# Side-chain changes in a minibinder against an HK97 gp10 family phage protein

The target was an HK97 gp10 family phage protein from Actinorugispora endophytica, possibly a single domain of it, and the binder was an 86-residue minibinder.

Target sequence: MQEIGISLASASPDEWKKVHFQCDALVDTANVKFGVVRPGDSRDRTRPSMDVSKKMRELRNGMYSQGKGTWLTDHHIATRPGKYSIDYGTEPDFTIPPVAGSRKLDLQYFPRDDEHIPDWLRRKLQEEKNE

Starting binder: MLEKVKKILEIPQPKSEEEAQKIINIASKILGKKYKISDYLNLALEFTQLINNLYEEVEDEEDKELLKEILERAIYAIRYVLKQHQ

Folding the sequences together gives this model.
Amino acid sequence: MQEIGISLASASPDEWKKVHFQCDALVDTANVKFGVVRPGDSRDRTRPSMDVSKKMRELRNGMYSQGKGTWLTDHHIATRPGKYSIDYGTEPDFTIPPVAGSRKLDLQYFPRDDEHIPDWLRRKLQEEKNE
Amino acid sequence: MLEKVKKILEIPQPKSEEEAQKIINIASKILGKKYKISDYLNLALEFTQLINNLYEEVEDEEDKELLKEILERAIYAIRYVLKQHQ
């Protein structure tokens, strides 16, 4: 997991202060946001490579736990000198709302017991039924 | 790039695997890769990211709405073919 954060930092400009990587994902949807904060607090946004998307899919597969699904949001923060953090479990922030049925399909690939379906996900699934 | 992805809208919402495959072929060509059906979920992820990047770059709200429609049609086509080959 820390390998992904280090890889992204290596692709960034040499004089960075903080690197943000956030992936919001379903089985057929990916929204990766990558940002660099430099000394002086300027920010750059760059486009991740296709290799990053494949690695994130592999991670979602590997982190699947029976009845608990897998992560829907993965947020990596690398801060100089040498600090690194990863955060999971918040509601995804998709740039374009996922296509109807994508959340249902994700649950077919990564099943969750009812107790492990967050309220925000339950709400979105219900909205798709009423459409 | 915008004009390339807009070509997907020249094909209506697919009602057959043949129509869906036409859309998928356009998406694959844009991504510069050939995908086997077993890789169609990867195609979906890569195409979604491409559209998201364009969505953030374009300023025109009409173009933003077209990008949403383009993404919907492409994902629908991909899932159509995957469903036929379960």

The binder met the target with its third and fourth helices. Helix 3 lay along target residues Val27 to Val32 and reached Arg45, Arg47, Met50 and Arg57. Helix 4 faced the target loop around Ile96 and Val99, along with nearby Asp28, Ser102 and Leu105.

All structures and binding effects here are computed predictions, not experimental measurements. Each variant was built on and compared with the baseline, meaning the best design up to that point.

## 1. L45W

Binder Leu45, in helix 3, rested against target Asp28, Thr29, Ala30 and Arg57. Tryptophan here was predicted to improve binding greatly, and the variant became the baseline.

Trp45 kept those neighbors, reached target Cys23, Ala25, Met56 and Arg60, and hydrogen-bonded to the backbone at Leu26, Val27 and Thr29. The indole probably filled a pocket that leucine had left partly empty, while adding a polar group that leucine lacks.

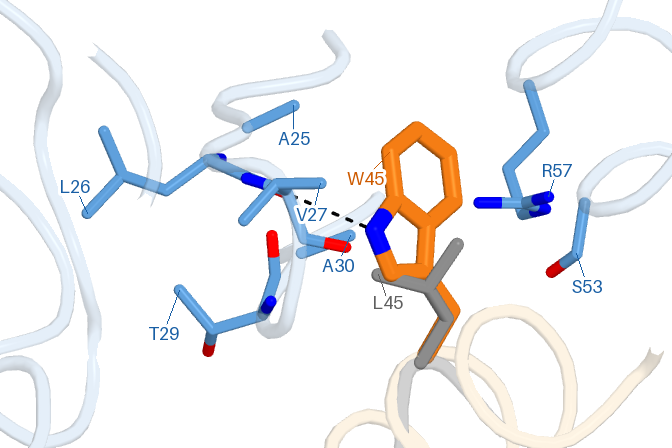
L45W beside target Ala25 to Val27, Thr29, Ala30, Ser53 and Arg57, with the old side chain gray, the new one orange and target residues blue. In every panel, a dashed line is a polar contact in that particular model; the description keeps to bonds found in a majority of the models.

## 2. T48D/R79S

Binder Thr48 only grazed target Asp28 to Ala30. Binder Arg79, in helix 4, formed a salt bridge with target Asp28, hydrogen-bonded to Ser102 and the Ala100 backbone, and leaned on Leu105. The variant scored below the baseline and was dropped.

Asp48 found a hydrogen bond to the target's Ala30 backbone, but Ser79 made no lasting contact. Losing the arginine's network was the likelier cost, although neither change was tested alone.

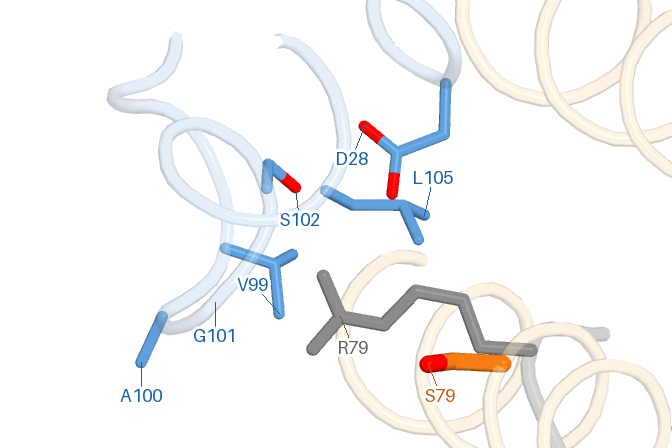
R79S with target Asp28, Val99 to Ser102 and Leu105.

## 3. L41E/W45D

Binder Leu41 lay against target Val27, Asp28 and Tyr109, and Trp45 occupied its pocket. Making both acidic was predicted to be strongly deleterious, so the baseline stood.

No reliable binding pose emerged, leaving no new contacts to interpret. Plausibly, the pair gave up much of the nonpolar packing while bringing negative charge toward target Asp28.

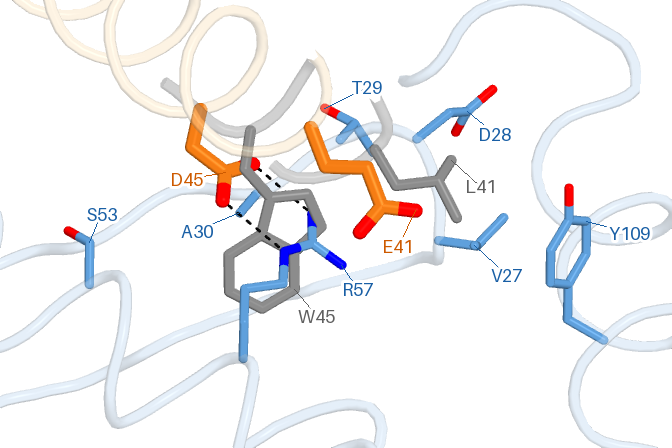
W45D and L41E with target Val27 to Ala30, Ser53, Arg57 and Tyr109.

## 4. I75T

Binder Ile75 sat against target Val99. Threonine was predicted to be neutral and was not adopted.

Thr75 still touched Val99 and also met target Asp28. A smaller branched side chain apparently served this contact about as well.

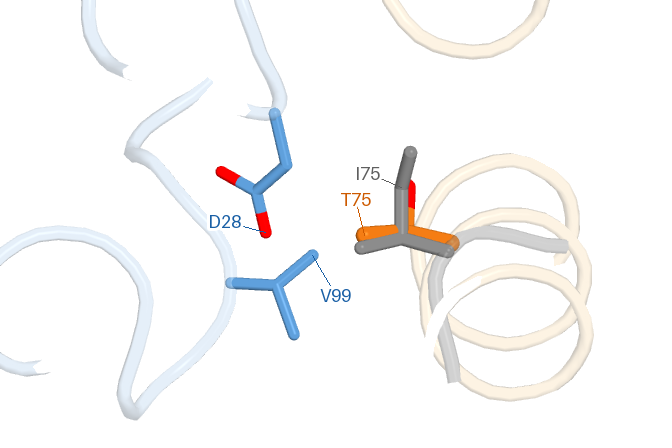
I75T next to target Asp28 and Val99.

## 5. E56Y/R79L

Binder Glu56 touched and hydrogen-bonded to target Thr95, while Arg79 held its network around target Asp28 and Ser102. This pair scored far below the baseline and was discarded.

Tyr56 preserved the Thr95 hydrogen bond and added packing on target Arg45. Leu79 retained only the contact with target Leu105, which suggested that nonpolar packing could not replace the arginine's charge and hydrogen bonds. The tyrosine may also have contributed.

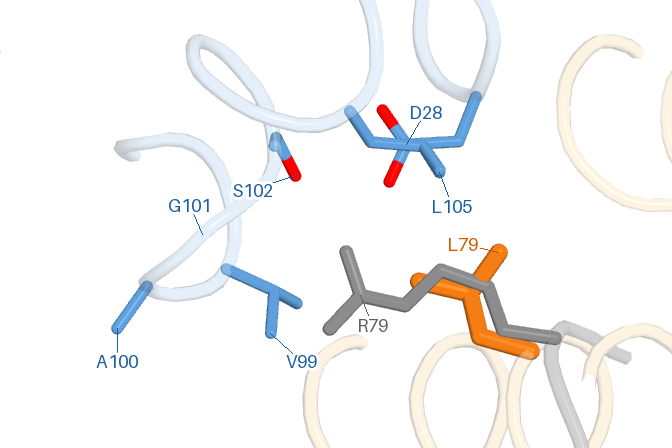
R79L with target Asp28, Val99 to Ser102 and Leu105.

## 6. A44E/E56D

Binder Ala44 sat against target Asp28, and Glu56 against target Thr95. Together, the changes were predicted to impair binding, and neither was kept.

Asp56 traded Thr95 for a salt bridge with target Arg45, but Glu44 placed a carboxylate beside that of Asp28. Binder Leu41 also lost touch with target Val27 and Asp28. Repulsion at position 44 may have outweighed the new salt bridge.

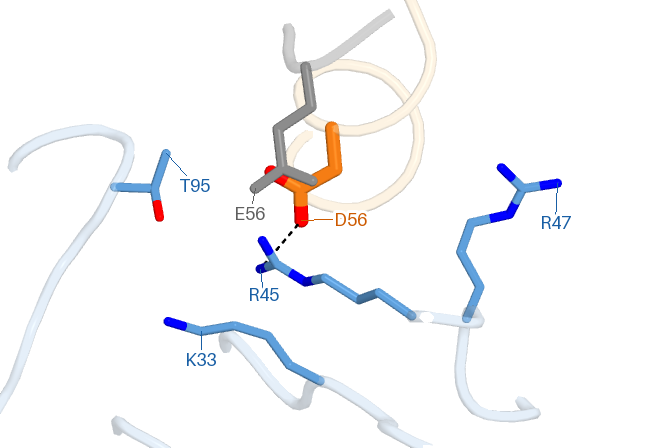
E56D among target Lys33, Arg45, Arg47 and Thr95.

## 7. E72Y/R79F

Binder Glu72 rested on target Val99, and Arg79 paired with target Asp28. Aromatic residues at both positions were predicted to impair binding severely, leaving the baseline in place.

Tyr72 reached target Ile96 and hydrogen-bonded to the Pro97 backbone. Phe79 touched target Asp28 and Leu105 without any polar bond. The pose shifted, and binder Leu41 and Trp45 lost some packing. Either ring could have caused the shift, but the missing arginine again seemed a likely cost.

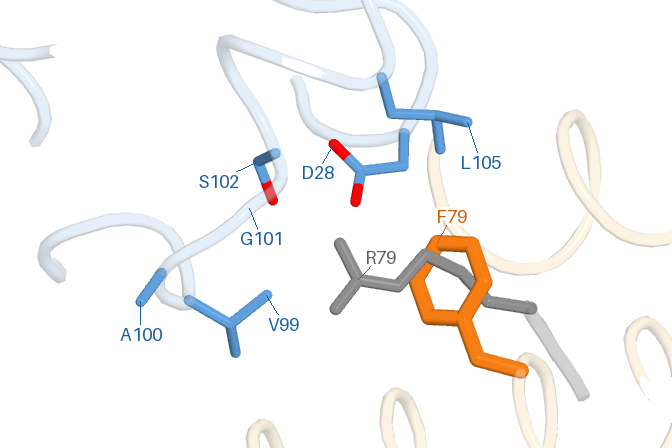
R79F with target Asp28, Val99 to Ser102 and Leu105.

## 8. Q13A/E56L

Binder Gln13 lay in a loop with no persistent target contact, while Glu56 hydrogen-bonded to target Thr95. The variant scored above the baseline and replaced it.

Ala13 stayed out of the interface, and Leu56 lay against Thr95 without the hydrogen bond. Elsewhere, binder Tyr76 met target Val99, and the Leu41 backbone bonded to target Arg57, while other contacts disappeared. These exchanges did not clearly explain the gain.

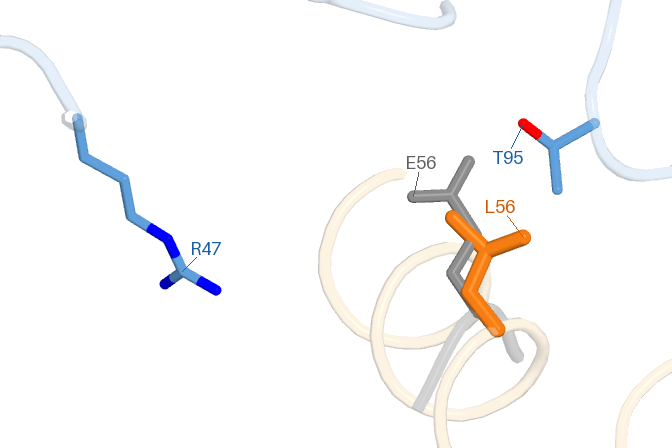
E56L near target Arg47 and Thr95.

## 9. E46L/Y76P

Binder Glu46 just brushed target Ser53, and Tyr76 touched target Val99. The combination was predicted to be deleterious and was set aside.

Leu46 spread across target Pro48, Ser49, Met50 and Ser53, whereas Pro76 lost contact with the target. Proline lacks the backbone NH that a helix normally uses, so strain in helix 4 may have added to the cost of removing the tyrosine.

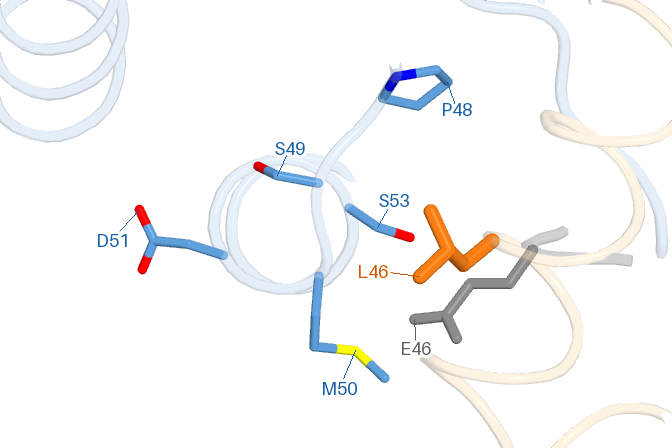
E46L alongside target Pro48 to Asp51 and Ser53.

## 10. E72K/R79E

Both charges were reversed, at binder Glu72 on target Val99 and at binder Arg79 opposite target Asp28. The result scored below the baseline and went no further.

Lys72 still touched Val99. Glu79 kept contact with target Leu105 and a hydrogen bond to Ser102, but faced Asp28 with a like charge. Turning attraction into repulsion was the simplest explanation.

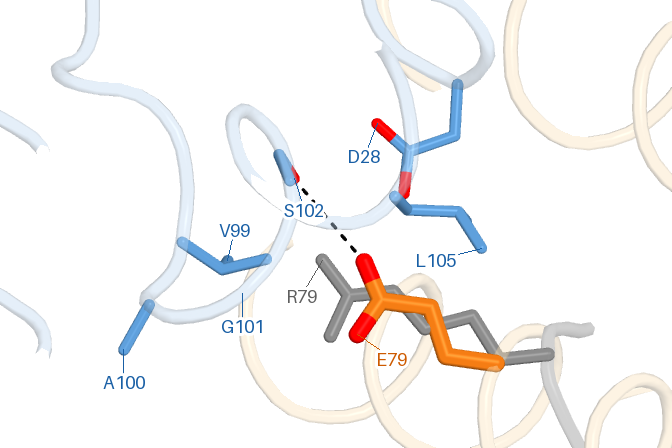
R79E with target Asp28, Val99 to Ser102 and Leu105.

## 11. L56Q/E72W

Binder Leu56 lay against target Thr95, and Glu72 against target Val99. Glutamine and tryptophan at these positions were predicted to impair binding, so the baseline was retained.

Gln56 stayed on Thr95. Trp72, like the earlier tyrosine, added target Ile96 and a hydrogen bond to the Pro97 backbone. The contacts did not account for the decline, a reminder that a larger footprint need not be a better one.

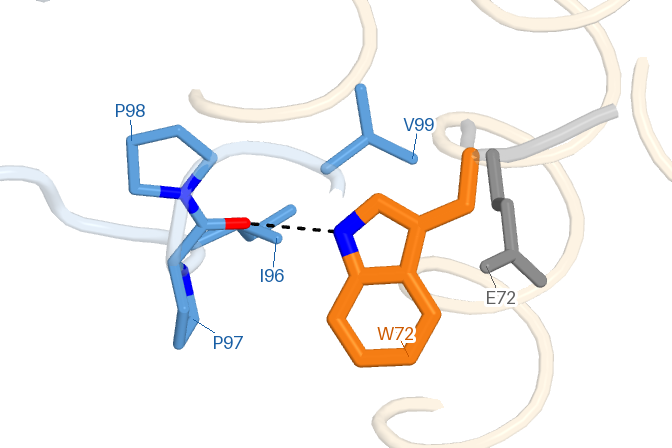
E72W against target Ile96 to Val99.

## 12. H85N

Binder His85, near the end of helix 4, had no regular contact with the target. Asparagine scored level with the baseline and was not carried forward.

Asn85 made no such contact either, so the position probably lay too far from the interface to matter.

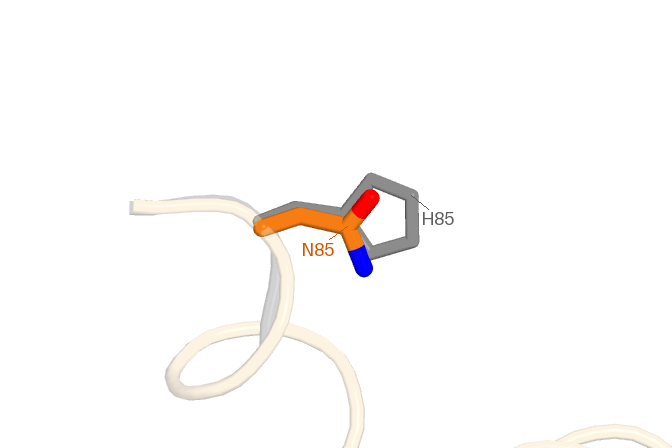
H85N, with no target residue close enough to draw.

## 13. T48F/N52L

Binder Thr48 lightly touched target Asp28 to Ala30, while Asn52 hydrogen-bonded to target Asn31 and rested on Thr95. The two hydrophobic replacements were predicted to be deleterious and were not kept.

Phe48 covered target Thr29, Ala30 and Ile96, and Leu52 touched Asn31, Thr95 and Ile96, but the hydrogen bond to Asn31 was gone. Covering the polar groups of this strand without supplying partners may have cost more than the packing returned.

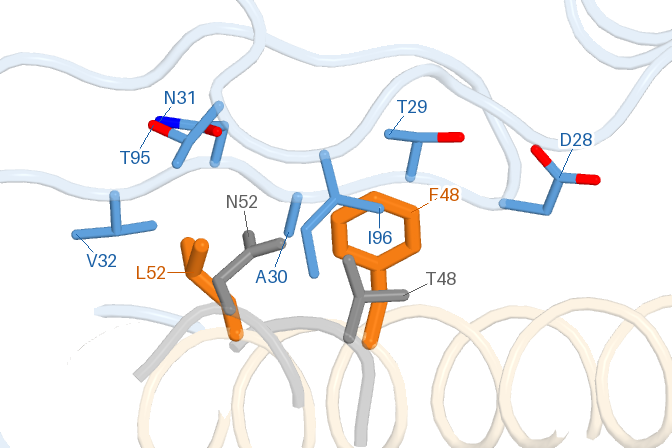
N52L and T48F with target Asp28 to Val32, Thr95 and Ile96.

## 14. L41M/W45Q

Binder Leu41 contacted target Val27, Asp28 and Tyr109, with its backbone bonded to Arg57, and Trp45 filled the neighboring pocket. This variant scored below the baseline, which stayed unchanged.

Met41 added target Leu105 but lost the backbone bond. Gln45 still hydrogen-bonded to the target backbone at Leu26 and Val27, yet no longer reached Cys23, Ala25, Met56 or Arg60. This suggested that the tryptophan's bulk mattered beyond its hydrogen bonding.

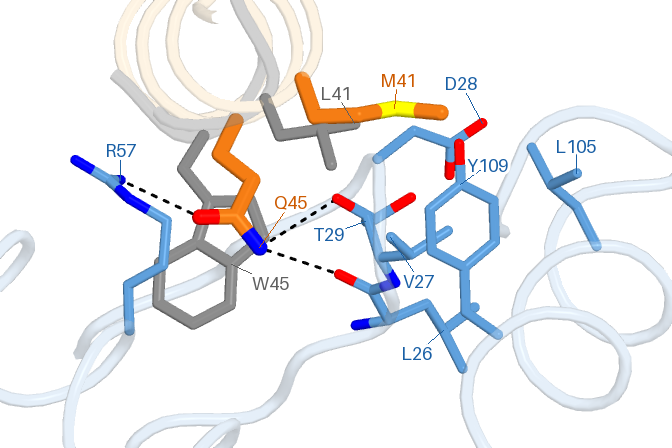
W45Q and L41M with target Leu26 to Thr29, Arg57, Leu105 and Tyr109.

## 15. K36G

Binder Lys36 sat in a loop and made no sustained target contact. Glycine was predicted to be neutral, so lysine stayed.

Gly36 also remained clear of the target. Binder Lys33 came to touch target Met50, with no evident benefit.

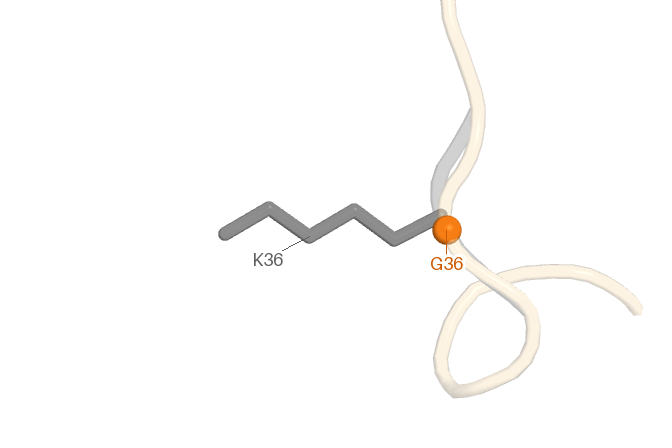
K36G, with no target residue within drawing range.

## 16. L41V/I75P

Binder Leu41 lay on target Val27, Asp28 and Tyr109, and Ile75 on target Val99. The pair scored about even with the baseline and was not taken up.

Val41 kept Val27 and Tyr109, while Pro75 only skimmed target Asp28, Val99 and Ser102. Both positions seemed to accept smaller side chains, although the contacts did not explain why a helical proline was tolerated here.

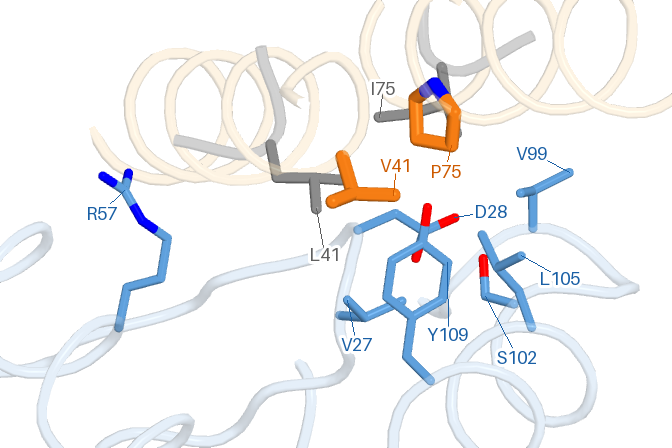
L41V and I75P with target Val27, Asp28, Arg57, Val99, Ser102, Leu105 and Tyr109.

## 17. T48S/L56E

Binder Thr48 made only glancing contact with target Asp28 to Ala30, and Leu56 rested on target Thr95. Serine at 48 with a return to glutamate at 56 was predicted to be beneficial, and this became the baseline.

Ser48 hydrogen-bonded to the target's Ala30 backbone, and Glu56 formed a salt bridge with target Arg45. Dropping threonine's methyl group may have let the hydroxyl approach the strand. Since leucine had replaced Glu56 in an earlier improvement, the value of position 56 may have depended on the accompanying changes.

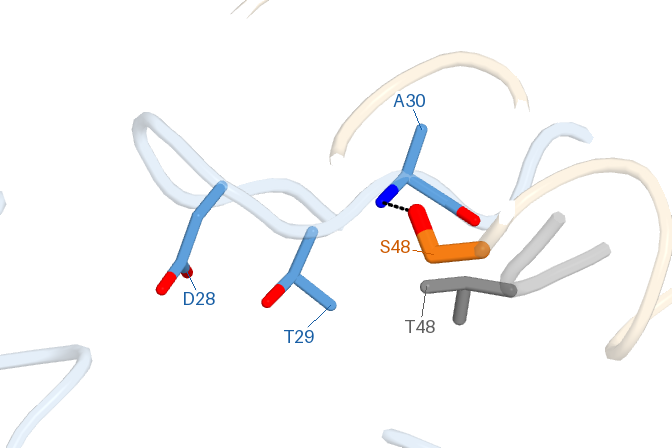
T48S beside target Asp28, Thr29 and Ala30.

## 18. Y55V

Binder Tyr55 lay across target Thr95 and Ile96. Valine was predicted to leave binding about the same, and the baseline was kept.

Val55 touched only Ile96, so the ring's contact with Thr95 appeared dispensable.

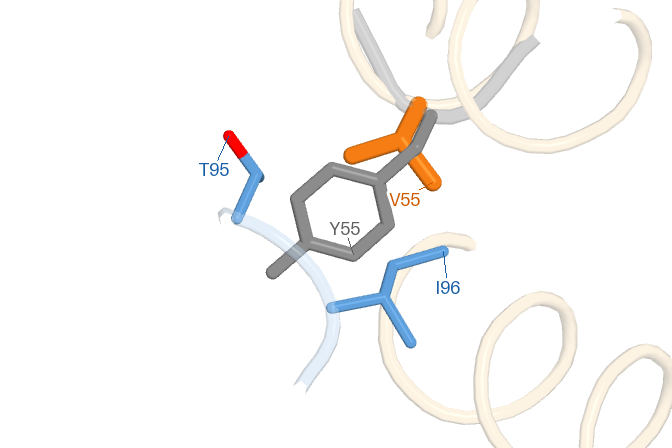
Y55V near target Thr95 and Ile96.

## The best design and what this target wants

Variant 17 was the best overall, with a confidently modelled interface and binding predicted to be far better than at the start. Its net changes were Q13A/L45W/T48S.

Final binder: MLEKVKKILEIPAPKSEEEAQKIINIASKILGKKYKISDYLNLAWEFSQLINNLYEEVEDEEDKELLKEILERAIYAIRYVLKQHQ

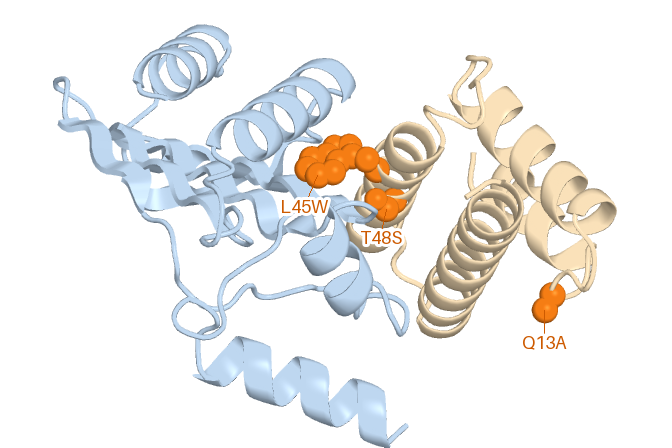
The whole final complex, with the target pale blue, the binder pale orange and the side chains that differ from the start as orange spheres.

Above all, the predictions favored tryptophan at binder position 45, in the pocket lined by target Cys23, Ala25, Ala30, Met56, Arg57 and Arg60. In the final model it hydrogen-bonded to target Ser53 instead of its earlier backbone partners, so filling the pocket looked like its more consistent role. They also favored binder Arg79, which paired with target Asp28 and bonded to Ser102 and the Ala100 backbone. Every variant that replaced it scored lower, though each carried a second change.

Along the target strand from Ala30 to Val32, the favored design offered hydrogen-bonding side chains in Ser48, Gln49 and Asn52. Its Glu46, Glu56 and Glu57 paired with target Arg57, Arg45 and Arg47, respectively. Modest nonpolar side chains seemed sufficient at binder positions 41, 55 and 75, while positions 36 and 85 mattered little.

The paired changes argued, less conclusively, against acidic binder residues near target Asp28 (positions 41, 44, 45 and 79), hydrophobic replacements at 48 and 52, large aromatics at 72 and proline at 76.